The target was a response regulator from Nitrososphaerota, or possibly a single domain of that protein. Its binding site was a largely helical surface, with hydrophobic and aromatic side chains in the middle and loops and acidic residues around the edge.

Target sequence: MINSRILLVDDDIQFLEATEYMLRYENYDVITAKNGEEAIKKYKESKPDIVLMDLKMPVMNGYEAFFKIKKENPDAKIVFTSAYTINNEEFEKAKKTGLFGLLTKPFDLNELNSIIESKN

The starting design, a 76-residue minibinder: SREELRARLYIAKQLFMMFIAKKERTEEKLEEAEENGDDEEKIEKYKRLIATYQVYITQALEIIKENLAKLDALDQ

Co-folded model of the target and the binder:
């Protein structure tokens, strides 16, 4: 009964806590990070099956973290999460680099499970 | 199984109550932030968090309803 390992990345500590509770309810193994630098470190340490990555974060934003992780781990499955409209060249570059998916906040467990269970 | 459904129902009820409490507390913080004239970024953060809690409250309620229906089906 071991489900996928998820690295959940967001600078909002309360969002991390709330979302972790919901993911753990679905029996996911959850690791959290509060910025892009921490996400890179924890990715290396835990090799999660999927990363849920917020785009707008201090220290290192989600685009920076995405490209750094993908450079070292081309098969990494990274899903962006965002409360904002995405309208820039970095998003297009991320898609060309193999972005796994996108979730608009707020999202529910059904949307999340659909993406996690998707192969492509 | 009946035991598994009851355990999951209990947890879903706990999540439901917890998120209601978190939403209410965050609504209080939002009201205080607006009255104090706090910066727009902080206010928007609270609004997004309230929206997140509401989505999870709704999801927990759906899960509760689904588990109750499954338990009723087992009793027939």
């Amino acid at each position: 009964m071991i489900n996928s390992r998820i690295l959940l990345v967001d600078d909002d500590i309360q969002f991390l806590e709330a979302t972790e509770y919901m993911l753990r309810y679905e029996n996911y193994d959850v690791i959290t990070a509060k910025n892009g630098e921490e996400a890179i470190k924890k990715y290396k340490e835990s090799k999660p099956d999927i990363v849920l990555m917020d785009l707008k974060m201090p220290v290192m934003n989600g685009y920076e973290a995405f490209f750094k992780i993908k450079k070292e781990n081309p098969d990494a499955k990274i899903v962006f999460t965002s409360a904002y409209t995405i309208n820039n060249e970095e998003f297009e570059k991320a898609k060309k680099t193999g972005l796994f998916g996108l979730l608009t906040k707020p999202f529910d467990l059904n949307e999340l499970n659909s993406i996690i269970e998707s192969k492509n | 199984s009946r035991e598994e459904l009851r355990a999951r129902l209990y947890i879903a009820k706990q999540l439901f109550m917890m998120f209601i409490a978190k939403k209410e507390r965050t609504e209080e913080k939002l009201e205080e932030a607006e009255e104090n004239g706090d910066d727009e970024e902080k206010i928007e953060k609270y609004k997004r968090l309230i929206a997140t809690y509401q989505v999870y409250i709704t999801q927990a309620l759906e899960i509760i309803k689904e588990n109750l229906a499954k338990l009723d089906a087992l009793d027939q």

Two binder helices lay across the site. On the first, Arg8, Ile11, Ala12 and Leu15 gathered around the target's Tyr25, while Met18, Phe19 and Lys22 met its Tyr21, Ala18, Met22 and Glu17. The second ran from Arg48, beside the target's Tyr84, through Thr52, Val55, Tyr56 and Gln59 to Ile63, which came back to the target's Tyr25.

All the structures described here were computed, as was every judgment that a swap raised, lowered or preserved binding; nothing was measured. Each variant was built on and compared with the template, meaning the best design up to that point.

## Variant 1: Y53M

For this binder, Y53M was predicted to hinder binding. Tyr53, on the second helix, rested against the target's Ala18, and methionine kept that contact, so the contacts alone did not explain the decline. A rigid ring may have covered the small alanine better than a flexible chain could. The template kept Tyr53.

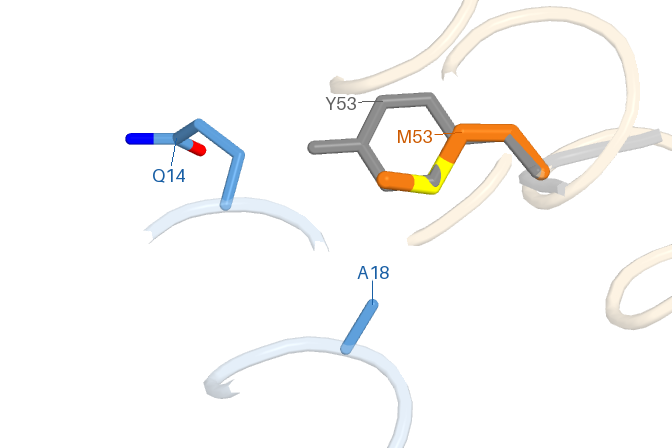
Y53M beside the target's Gln14 and Ala18, with the old side chain in gray, the new one in orange and target residues in blue. These views use one predicted model apiece and draw its polar contacts as dashes; the text follows the consensus of the predictions, so the two can differ.

## Variant 2: R8V and M18V

Predicted binding to the target after R8V and M18V was greatly reduced, and the binder could no longer be placed reliably. In the template's first helix, Arg8 lay against the target's Tyr25, hydrogen-bonded to its backbone and formed a salt bridge with Glu26, while Met18 touched the target's Tyr21. Valine is short, uncharged and poorly suited to helices, so either swap could have done the damage. Neither was kept.

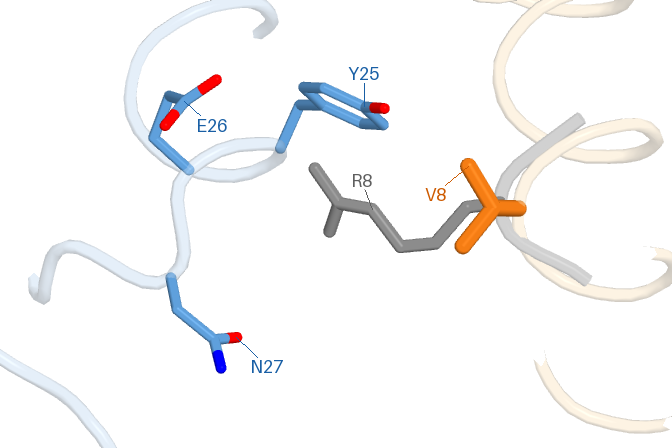
R8V near the target's Tyr25, Glu26 and Asn27.

## Variant 3: R8K and V55T

What R8K and V55T produced in the model was weaker binding. Lys8 retained a backbone hydrogen bond with the target's Tyr25, but lost arginine's other interactions with that residue and the salt bridge to Glu26. On the second helix, Val55 had touched the target's Pro106 and Asp108, whereas the more polar Thr55 touched only Asp108. Both swaps looked conservative, yet each shed contacts, and their effects could not be separated. The template stayed as it was.

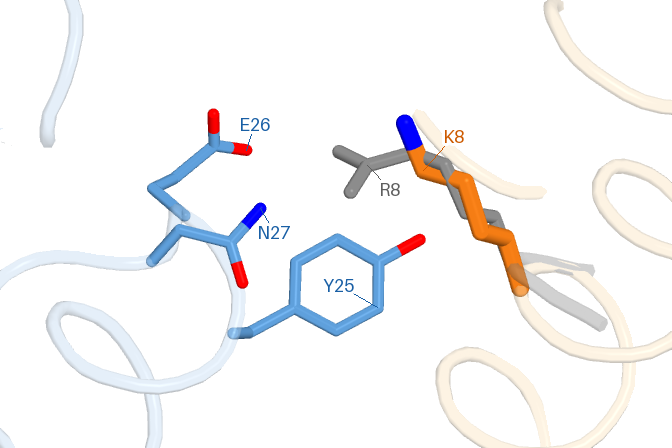
R8K with the target's Tyr25, Glu26 and Asn27.

## Variant 4: F19Y

F19Y was expected to hinder this binder's hold on the target. Phe19, on the first helix, sat against the target's Ala18 and Met22. Tyrosine preserved both contacts and added hydrogen bonds to the backbone of those residues. Elsewhere, however, the binder's Arg8 lost a hydrogen bond to the backbone of Tyr25, and its Leu15 lost touch with Tyr21. Making room for the hydroxyl may have nudged the helix, at a cost the new bonds did not repay. Phe19 was retained.

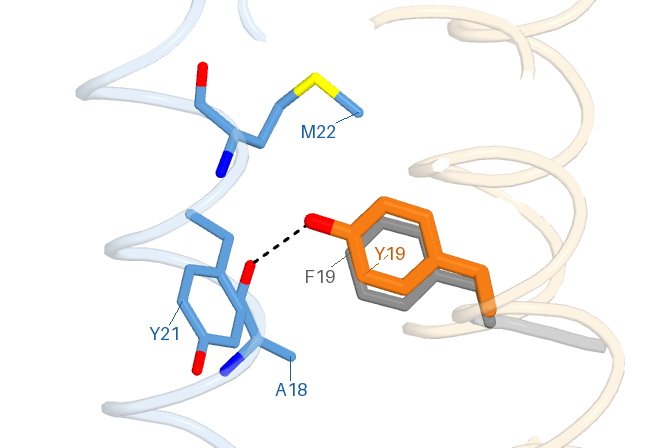
F19Y among the target's Ala18, Tyr21 and Met22.

## Variant 5: T52S

After T52S, computed binding to the target was sharply reduced. Thr52, on the second helix, lay against the target's Phe15. Serine still touched that ring, and a salt bridge even appeared between the binder's Glu41 and the target's Lys56, so no lost contact accounted for the drop. Serine does lack threonine's methyl group, which plausibly left the aromatic surface less well covered. The swap was discarded.

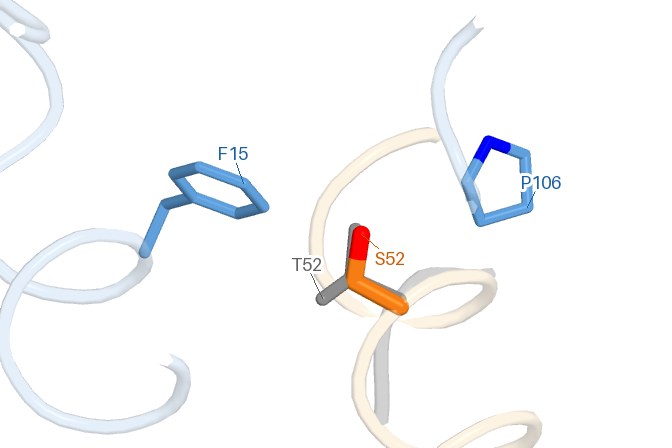
T52S next to the target's Phe15 and Pro106.

## Variant 6: T52V

Where the target was concerned, T52V produced tighter predicted binding. Valine has nearly the shape of threonine, with a methyl in place of the hydroxyl. It kept the contact with the target's Phe15 and added one with Pro106, while the binder's Arg48 settled against Tyr84. Serine, threonine and valine thus formed a series in which more nonpolar surface did better, suggesting that this spot rewarded hydrophobic filling. This variant became the template.

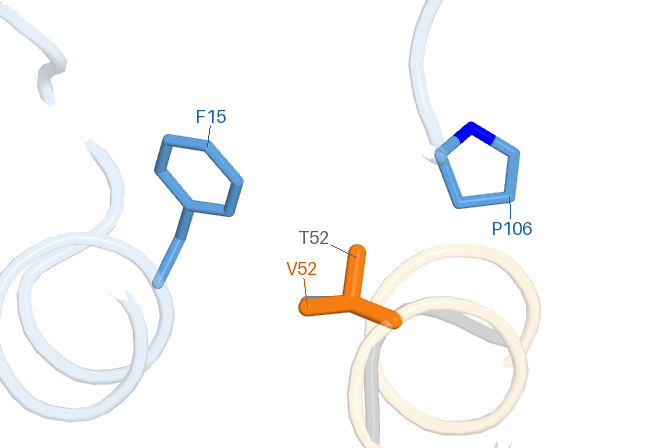
T52V with the target's Phe15 and Pro106.

## Variant 7: L15R

For this binder, L15R was predicted to hinder binding severely, and no dependable arrangement of the complex emerged. Leu15, on the first helix, had bridged the target's Tyr21 and Tyr25. A compact hydrocarbon side chain suits the space between two aromatic rings, whereas arginine probably brought too much length and a charge that was costly to bury. Leu15 stayed.

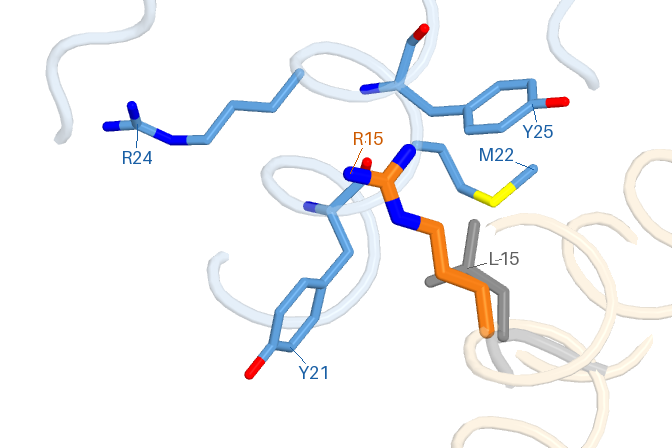
L15R, with the variant overlaid on the template's pose, near the target's Tyr21, Met22, Arg24 and Tyr25.

## Variant 8: V55Y

Modelled binding after V55Y was much reduced. Like valine, tyrosine touched the target's Pro106 and Asp108, and it also reached Phe107 in the same loop. But the binder's Arg48 lost its packing against Ala83 and Tyr84, and its Gln59 drew away from Met22. Losses on both sides of the swap suggested that the large ring had propped the second helix away from the target. Val55 was kept.

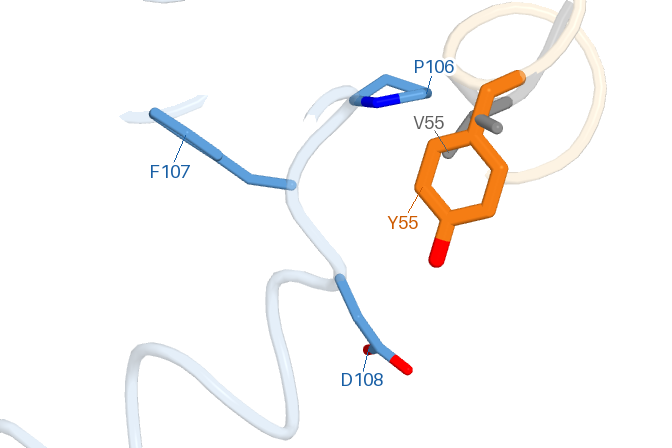
V55Y against the target's Pro106, Phe107 and Asp108.

## Variant 9: R48G

What R48G produced, by computation, was weaker binding. Arg48, on the second helix, had lain along the target's Ala83 and Tyr84 and hydrogen-bonded to the tyrosine. Glycine, having no side chain, made no lasting contact. The decline probably reflected the loss of that hold on the loop, perhaps compounded by glycine's tendency to loosen a helix. The template kept Arg48.

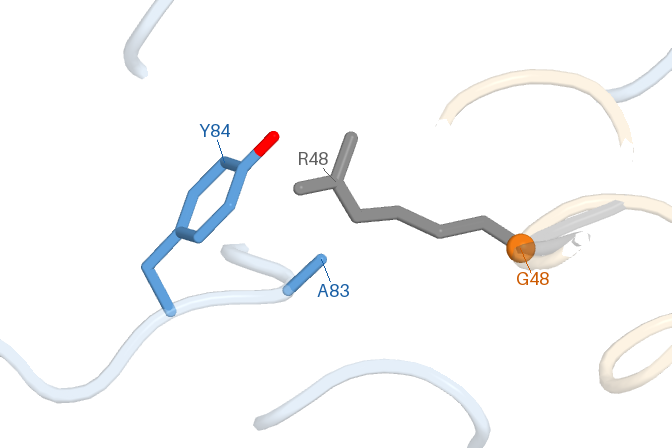
R48G beside the target's Ala83 and Tyr84.

## Variant 10: A60L and I63A

Together, A60L and I63A were predicted to help binding. Ala60 had made no consistent contact with the target, but leucine there reached both Met22 and Tyr25. One turn further along the second helix, Ala63 still touched Tyr25, as isoleucine had. The pair moved hydrophobic bulk toward Met22, and the smaller residue may have made room for the larger one. Neither swap was tried alone, so the gain belonged to the pair, and both entered the template.

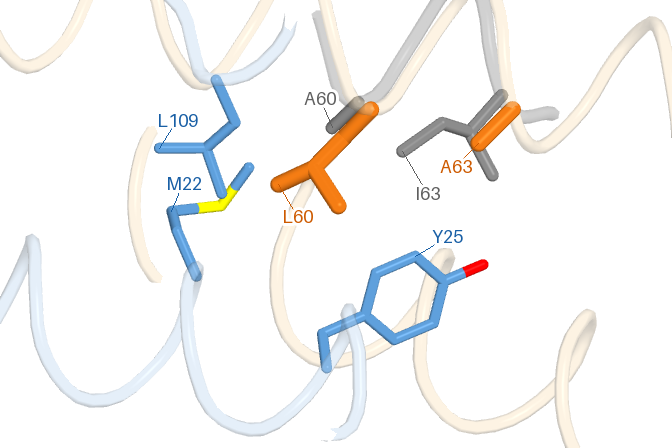
A60L and I63A with the target's Met22, Tyr25 and Leu109.

## Variant 11: F19I and V55I

With F19I and V55I, predicted binding to the target was reduced. Ile19 kept phenylalanine's contact with the target's Ala18 but not with Met22, while Ile55 touched Pro106 and Asp108 just as valine had. The binder's Lys22 gained a hydrogen bond to Gln14, and its Lys45 and Leu49 picked up contacts with Asp12 and Phe15, respectively. Meanwhile, its Gln59 lost Met22 and its Leu60 lost Tyr25. The binder seemed to have tilted away from the Met22 region, though neither swap could be singled out as the cause. Both were dropped.

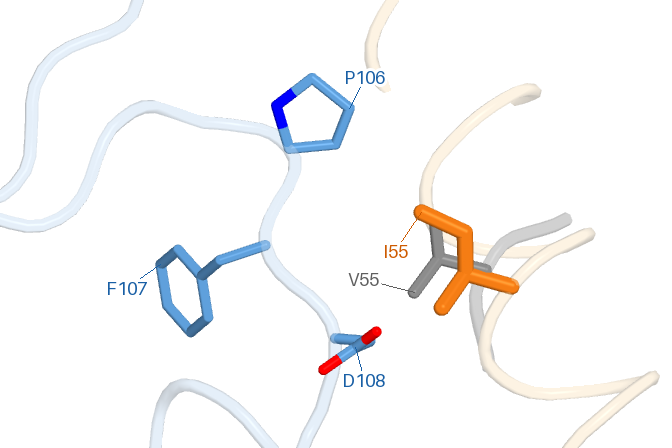
V55I near the target's Pro106, Phe107 and Asp108.

## Variant 12: F19E

What F19E produced was far weaker predicted binding, with the binder's position left uncertain. Glutamate replaced the ring that had covered the target's Ala18 and Met22, and neither of those side chains could compensate a buried negative charge. Together with the milder setback from tyrosine, this suggested that position 19 needed a wholly nonpolar side chain. Phe19 remained.

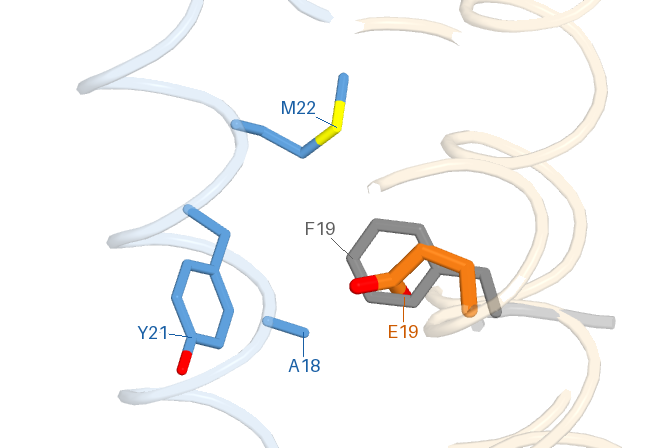
F19E with the target's Ala18, Tyr21 and Met22.

## Variant 13: Q59F

For this binder, Q59F was expected to hinder binding greatly, and the model gave no trustworthy placement on the target. Gln59, on the second helix, had lain against the target's Met22 and Leu109 while hydrogen-bonding to the backbone of Leu109. Phenylalanine could not make that bond and may also have been too bulky. Hydrophobic neighbors, in this case, did not mean that a hydrophobic residue would fit. Gln59 was retained.

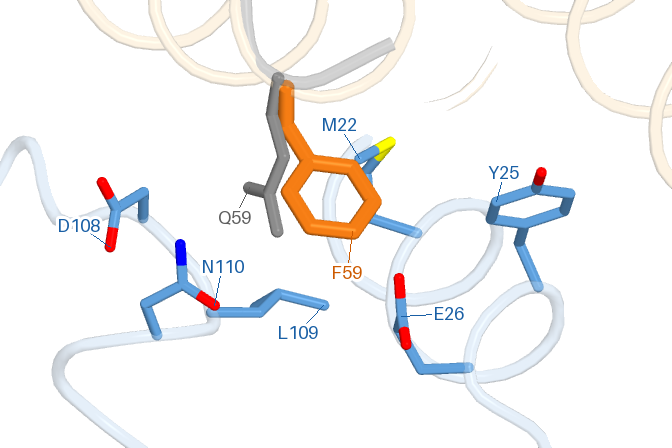
Q59F, superimposed on the template's pose, among the target's Met22, Tyr25, Glu26, Asp108, Leu109 and Asn110.

## Variant 14: F19K and Y56S

Computed binding after F19K and Y56S fell steeply, leaving no credible bound structure. The binder's Phe19 and Tyr56 had converged from different helices on the target's Ala18 and Met22, and Tyr56 had also touched and hydrogen-bonded to Thr19. Lysine put a charge on this patch, and serine was probably too short to replace the tyrosine. Losing both rings likely emptied the center of the interface, but the share due to each was unknown. The template was unchanged.

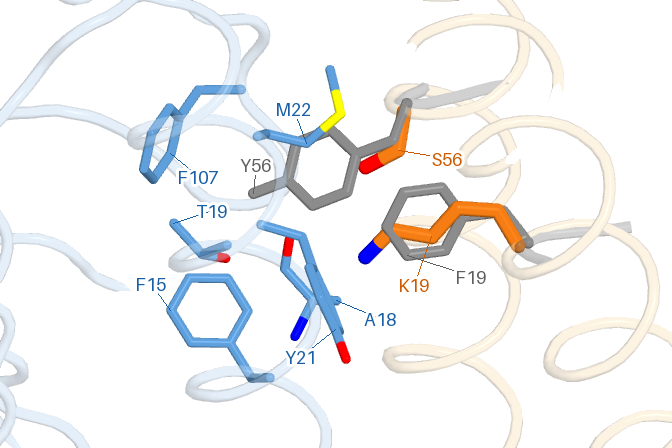
F19K and Y56S, laid over the template's pose, with the target's Phe15, Ala18, Thr19, Tyr21, Met22 and Phe107.

## Variant 15: E62R

What E62R produced, as modelled, was tighter binding. Glu62, on the second helix, had no persistent contact with the target, and arginine only grazed Asn110, which hardly explained the gain. One possibility was longer-range electrostatics, since the swap turned a negative charge positive near a part of the target that carried Glu26 and Asp108. Arg62 joined the template.

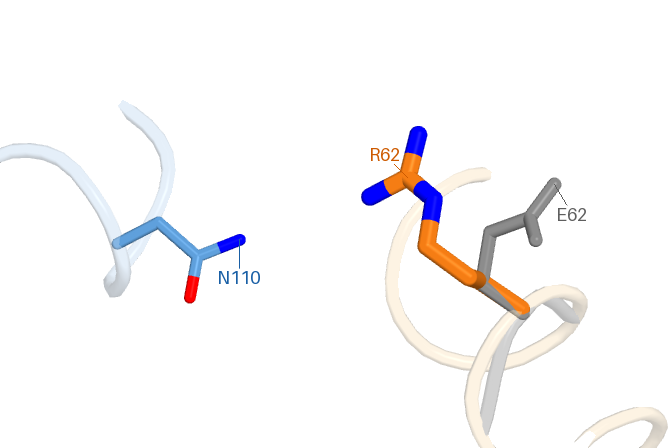
E62R beside the target's Asn110.

## Variant 16: M18Q

M18Q was predicted to hinder binding badly, to the point that the binder had no well-defined position. Met18, on the first helix, had leaned on the target's Tyr21. Glutamine is similar in length but trades a nonpolar thioether for an amide that prefers water, so hydrophobic contact with the ring appeared to matter. The earlier M18V variant was consistent with a need for reach as well, although R8V confounded it. Met18 stayed.

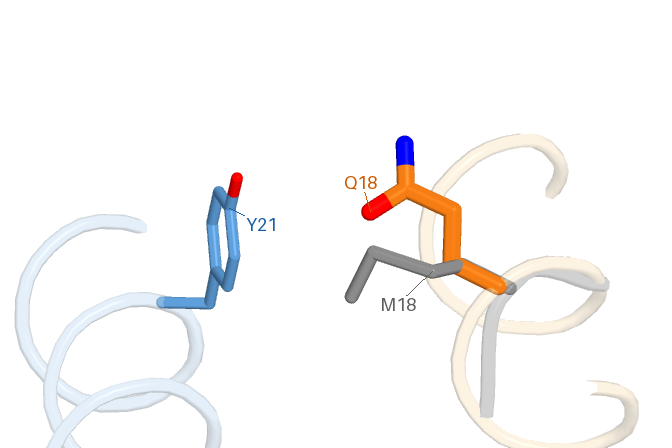
M18Q, overlaid on the template's pose, next to the target's Tyr21.

## The resulting design and what the target favored

The best design overall was variant 15, which carried T52V, A60L, I63A and E62R. Its predicted binding was far better than that of the starting design, and its interface was modelled with confidence.

Its sequence: SREELRARLYIAKQLFMMFIAKKERTEEKLEEAEENGDDEEKIEKYKRLIAVYQVYITQLLRAIKENLAKLDALDQ

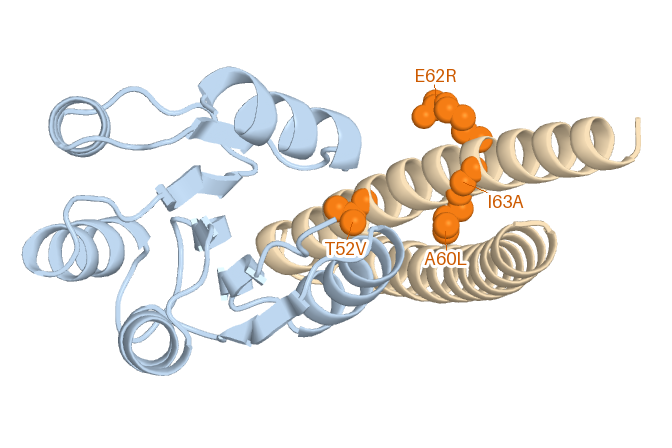
The whole final complex, with the target in pale blue, the binder in pale orange and the side chains that differ from the start as orange spheres.

The predictions favored a closely fitted hydrophobic center. On the binder's first helix, that meant Leu15 and Met18 against the target's tyrosines, and Phe19 over Ala18 and Met22. On the second, it meant an aromatic Tyr53 by Ala18, a nonpolar Val52 against Phe15 and Pro106, a compact Val55 at the Pro106 loop, and Leu60 paired with Ala63 near Met22 and Tyr25. Tyr56 sat in the middle of this interface, though it was never changed alone.

Polar residues were favored where they had a specific partner or lay at the rim: the binder's Gln59 at the backbone of Leu109, Arg48 at Tyr84, Arg62 near Asn110 and, on the evidence of paired swaps only, Arg8 at Tyr25. The predictions argued against charged or polar replacements at binder positions 15, 18 and 19, a smaller polar residue at 52, glycine at 48, and large rings at 55 or 59. They also gave no reward for a new hydrogen bond or contact that came at the expense of the surrounding fit.